Mutations in a minibinder designed against PilT

The starting design was a 63-residue minibinder that laid two helices against the bacterial twitching motility protein PilT. The gains, losses and unchanged outcomes described here were estimated by computation, as were the structures, and none was measured.

Target sequence: MILADSSIWIDFFKDTNNEKVDALVEYLSRERVISADLVVTEVLQGFRKDSDFLTAVDIFNSIPCHSVLGKEIALKSAENFRSLRKKGITIRKTADMILPTYCIENNIPLLQNDRDFEMIASELDLILL

Starting design: QEESEEEEESESDEEKYERLMRIADRLERAIKRKEEQGEFDDNYELLKKFLAFVEPKLKKFEQ

Structure prediction before any mutation:
Amino acid sequence: MILADSSIWIDFFKDTNNEKVDALVEYLSRERVISADLVVTEVLQGFRKDSDFLTAVDIFNSIPCHSVLGKEIALKSAENFRSLRKKGITIRKTADMILPTYCIENNIPLLQNDRDFEMIASELDLILL
Amino acid sequence: QEESEEEEESESDEEKYERLMRIADRLERAIKRKEEQGEFDDNYELLKKFLAFVEPKLKKFEQ
């Protein structure tokens, strides 16, 4: 099982060339690929054409979607944020700590293209693809 | 005349076409692999939906 972050889905839907989008297609042939509620919102809100939005909604309806917040993950996200800050790493957005914390707690590898996740993985048990 | 104005400003039409061709080819090969293995699972349906998203964009360049 792997989770693809918003950056990967956005790059795919924007037809942006990068090796992580190629990796997403490869994982779809071998692995269970999941999304997250926060990811679904972040990706879908960016569509300006109604036809593209509806197509993307249909695609996400075919992807298992995990609810990644809740009290336990919220508390652990705050702990992880404070731990990183003590080490000189500041993650500026609340949502940027929730997804990686969920992945850590559930041992789910994260497919991503974002420097913030690289910094988190340098200090915490986040598995990056 | 309005359709081409939404493409990304930093990428040429030829580069966009080649990228879409590459993505479509990877999707088609992944779909074929699952069909040959009899794997008609959620990922199979998802790959088909991704291909359906890409194909109209690709046909735009071929006309």

Binder helix 2 set L46, L47, F50, F53 and V54 against a hydrophobic patch that included PilT W9, F12, F13, L28 and I59, while its K49 and K57 formed salt bridges with target D58 and D15. Helix 1 ran from the target's D15–N17 loop past D22 and V25 to S29. Each mutant was compared with the parent, the best design up to that point.

D42→I + L46→E + L47→F was expected to be a much weaker binder and could not be placed reliably on PilT. Binder D42 had only grazed target S62, but L46 had rested against L28, I59 and I63, and L47 against L28. Burying a carboxylate there would probably be costly, although the mutations were not separated.

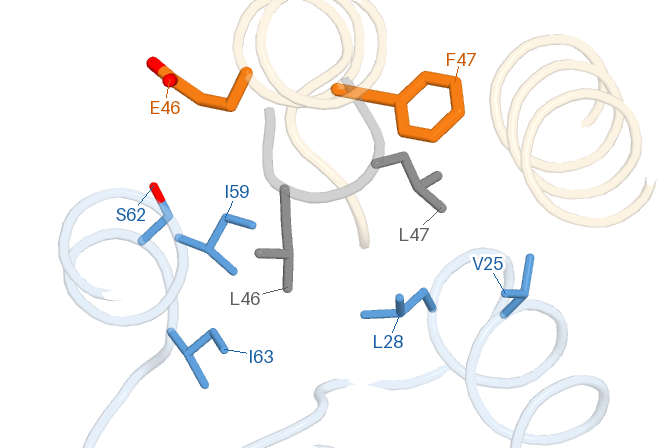
L46→E and L47→F, overlaid on the parent's pose near target L28, I59 and I63, with old side chains gray, new ones orange and target residues blue. The close-ups each come from a single predicted structure, whose polar contacts are dashed; the text follows the consensus of the predictions, so the two can differ.

R22→H + L27→N + A30→W gave an expected weaker binder with no dependable pose. In helix 1, L27 had covered target V25, while R22 and A30 had only brushed target N17 and S29. A polar amide beside a valine, or a bulky indole in place of a methyl group, may have been responsible.

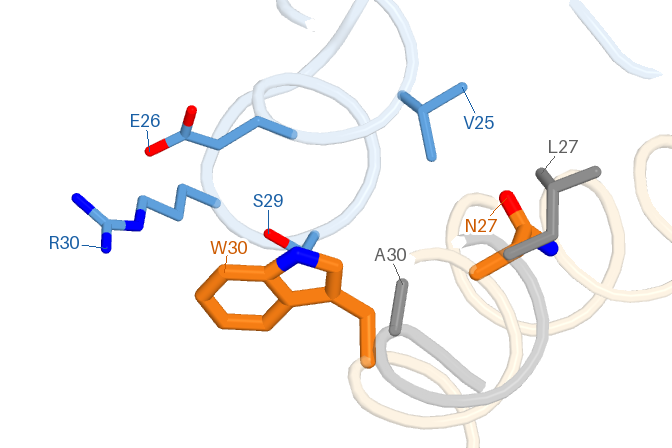
A30→W and L27→N beside target V25, E26, S29 and R30.

R26→W was also expected to weaken binding, and its placement was uncertain. The helix 1 arginine had lain against target D22 and formed a salt bridge with it, a pairing that a neutral, rigid tryptophan could not supply.

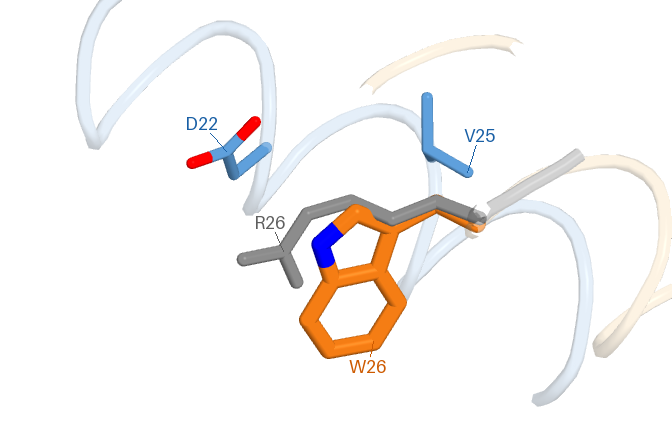
R26→W next to target D22 and V25.

For L47→Y + K49→S, the expectation was a weaker binder, again without a settled pose. Binder K49 had lain along target D58 and I59, paired with the D58 carboxylate and hydrogen bonded to the D58 backbone and to S62. Serine was probably too short to do this, though the tyrosine replacing leucine beside target L28 could also have contributed.

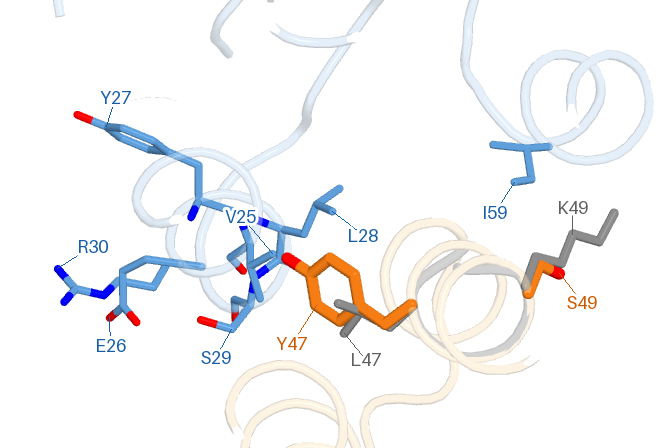
K49→S and L47→Y, overlaid on the parent's pose, with target V25, L28, S29 and I59.

R26→K + K34→H was expected to be a stronger binder and became the parent. Lysine at position 26 kept the salt bridge to target D22, added one to E26 and leaned on V25, whereas H34 largely withdrew from target S29. Binder F50 and F53 also reached target L24 and I59, respectively. Engaging both acidic residues was a plausible source of the gain.

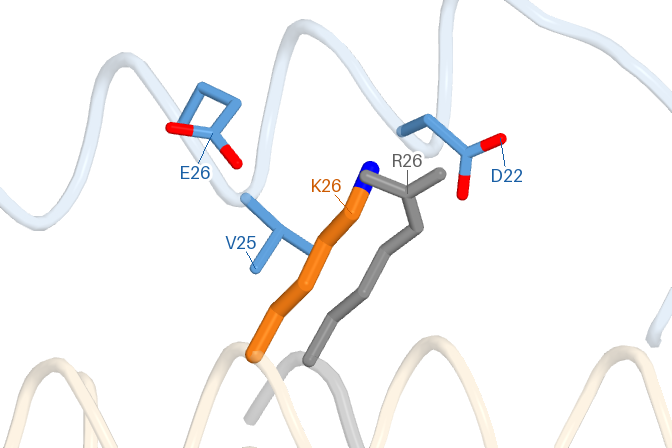
R26→K with target D22, V25 and E26.

K49→R produced what was expected to be a much weaker binder, for which no reliable pose emerged. Arginine preserved the positive charge, so the site formed by target D58, I59 and S62 apparently also depended on the slim chain and compact amino group of lysine.

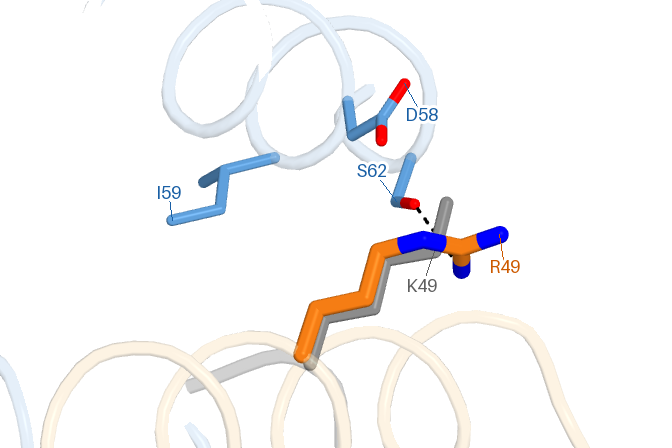
K49→R against target D58, I59 and S62.

Much weaker binding was expected of L20→M + R33→Q + L47→W, whose position on PilT was unresolved. Binder L20 and R33 had made only glancing contact with target D15 and S29, while L47 had sat on target L28. Crowding by tryptophan was a likely cause, but every aromatic substitution at position 47 so far had come with other mutations.

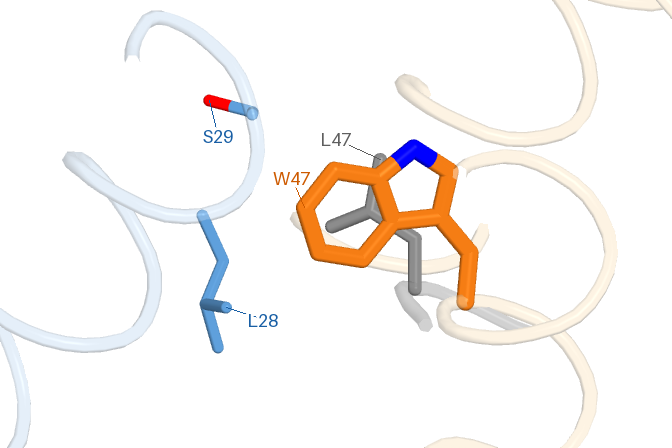
L47→W near target L28 and S29.

E11→M + K57→E was expected to bind more weakly. M11, in a binder loop, settled against target N17, but E57 gave up the lysine's salt bridge to target D15 and its hydrogen bond to the F13 backbone. Binder R19 lost its hydrogen bond to the D15 backbone as well. Repulsion between E57 and target D15 could account for the outcome.

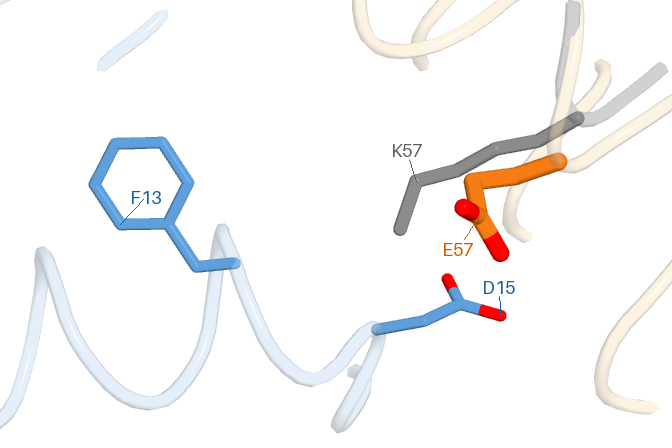
K57→E beside target F13 and D15.

Reversing an earlier mutation with K26→R gave an expected weaker binder that lacked a trustworthy pose. The lysine had bridged target D22 and E26 while touching V25. Because binder H34 stayed in place, this mutant showed that lysine was favored over arginine in this parent, perhaps because it fitted better between the acids.

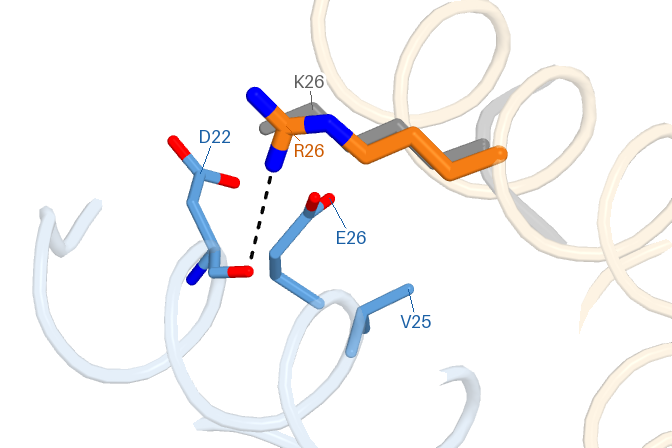
K26→R with target D22, V25 and E26.

K57→M was expected to bind about as well as the parent, which was retained. Methionine still lay against target D15, without the salt bridge or the hydrogen bond to the F13 backbone, and binder R19 formed a salt bridge to D15 instead. The positive charge at position 57 therefore seemed dispensable.

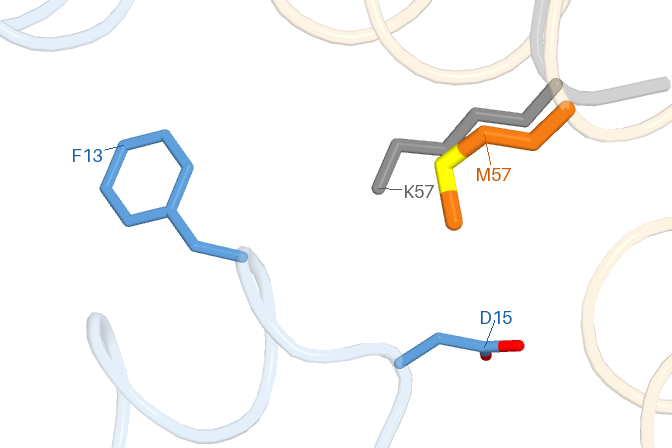
K57→M next to target F13 and D15.

L47→M yielded an expected stronger binder and was carried forward. Both side chains rested on target L28, so the contacts did not explain the gain. The flexible, unbranched methionine may simply have fitted that surface more closely.

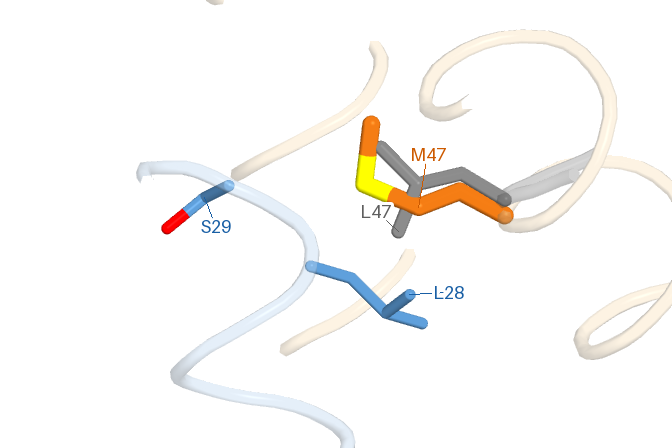
L47→M near target L28 and S29.

The mutant K49→I + K57→R was expected to be a far weaker binder and had no well-defined pose. Isoleucine could reproduce none of the lysine's polar bonds to target D58 and S62, whereas R57 kept a charge suited to target D15. Position 49 was the likelier cause, given its sensitivity to arginine alone.

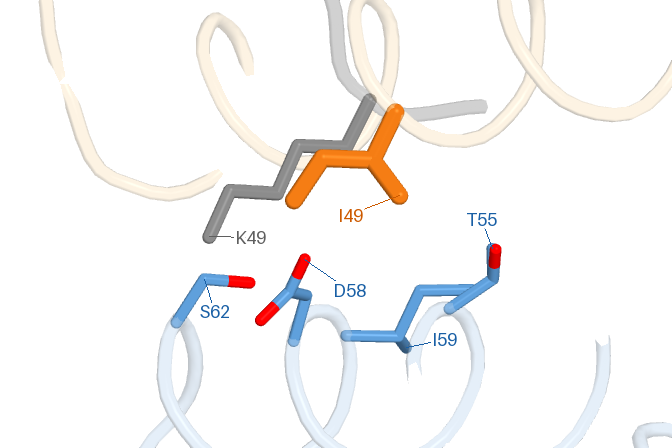
K49→I among target T55, D58, I59 and S62.

With H34→L + F50→M, the design was expected to be a stronger binder, and it replaced the parent. L34 made no lasting contact where histidine had skimmed target L28 and S29. M50 kept the phenylalanine's contacts with target W9, F12 and L28 but lost L24, V25 and I59. Meanwhile binder I23 reached target V21 and D22, and binder L46 reached W9. The slimmer methionine may have let the helices settle differently, but neither mutation was tested alone.

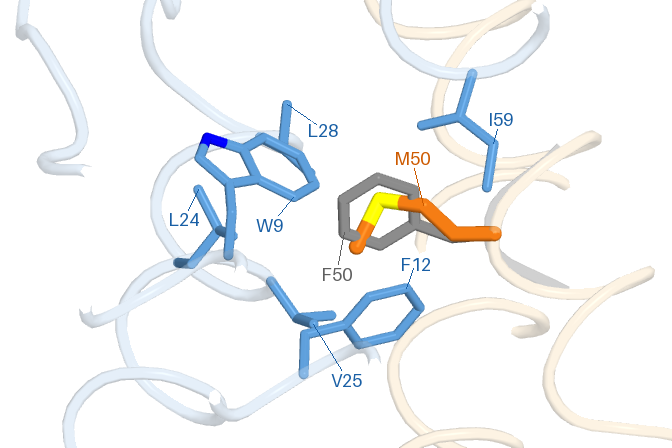
F50→M within the patch of target W9, F12, L24, V25, L28 and I59.

R19→Y left the expected binding essentially unchanged and was not kept. The helix 1 arginine had hydrogen bonded to the backbone of target D15 and touched T16 and N17. Tyrosine lay along the same loop and bonded to the T16 backbone, while binder R22 gained a hydrogen bond to N17. The exchange appeared roughly even.

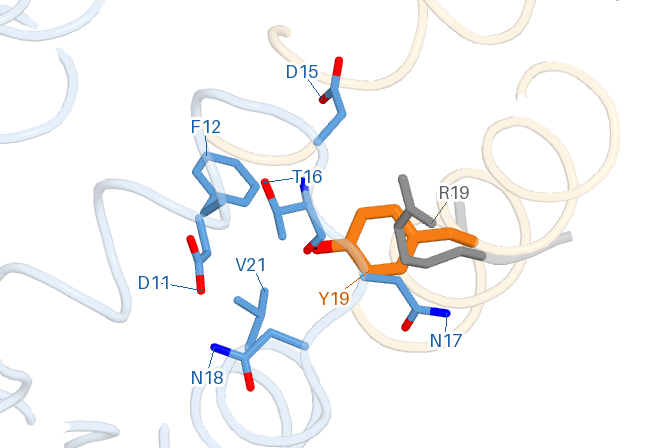
R19→Y along the target loop containing D15, T16, N17 and N18.

A weaker binder was expected from K57→D. The aspartate made no persistent contact, losing both target D15 and the F13 backbone, even though binder R19 picked up a salt bridge to D15. Since neutral methionine had been tolerated, the penalty probably came from setting a short, negatively charged side chain beside target D15.

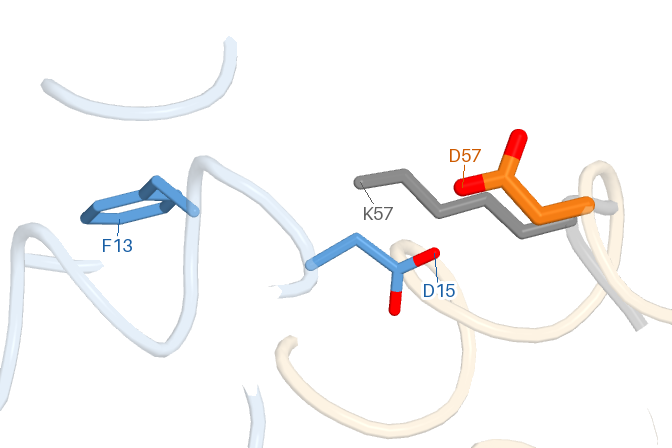
K57→D beside target F13 and D15.

Q1→G + L46→V + M47→L was expected to be a stronger binder and became the parent. Binder position 1 had no steady contact before or after. V46 kept target L28 and I63 and exchanged W9 for S62, while the restored L47 touched V25 as well as L28. Binder L34 now met target S29, although K26 lost its bridge to E26 and R33 approached the like-charged target R30. Methionine had been favored at position 47 earlier, so the preference there may have depended on its neighbors, or the other mutations may have outweighed the reversal.

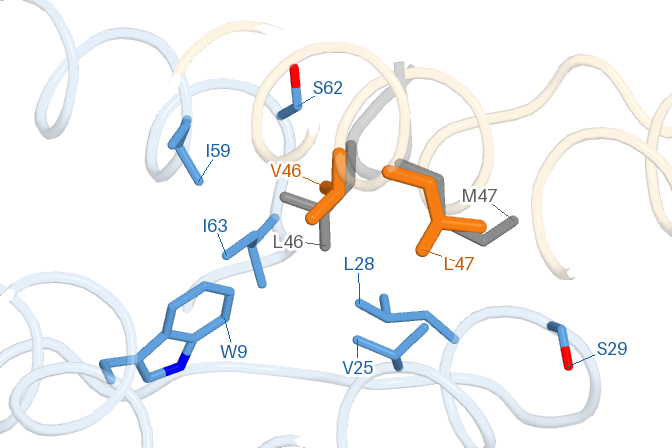
L46→V and M47→L against target V25, L28, I59, S62 and I63.

This mutant was the best overall. It differed from the starting design by Q1→G + R26→K + K34→L + L46→V + F50→M, had a confidently modelled interface and was expected to be a much stronger binder.

Final design: GEESEEEEESESDEEKYERLMRIADKLERAIKRLEEQGEFDDNYEVLKKMLAFVEPKLKKFEQ

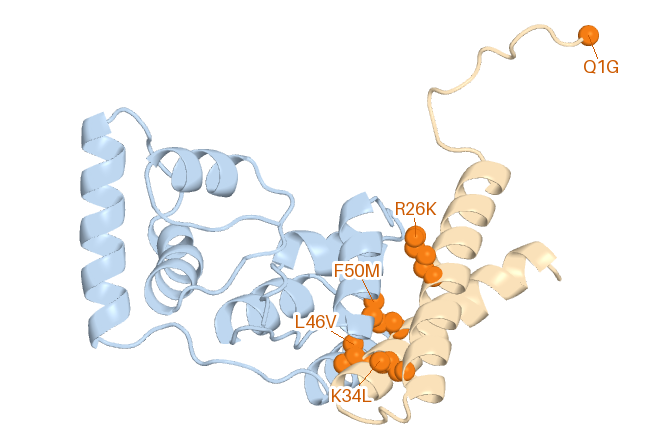
The final complex, with PilT in pale blue, the binder in pale orange and side chains that differ from the start as orange spheres.

The predictions favored a hydrophobic face on binder helix 2, flanked by lysines. Moderately sized side chains suited the patch around target W9, F12, L28 and I63: valine or leucine at binder position 46, leucine or methionine at 47 and methionine at 50, with the unvaried F53 and V54 covering target F12. Lysine was preferred at 49, facing target D58 and S62, where even arginine was strongly disfavored, and at 26, facing target D22, where it outperformed arginine and tryptophan was disfavored. Near the target's D15 loop, position 57 accepted lysine or methionine and position 19 accepted arginine or tyrosine. The predictions argued against an acidic residue at 57 and, less certainly because they appeared only in combined mutants, against glutamate at 46, aromatic rings at 47, and asparagine at 27 together with tryptophan at 30.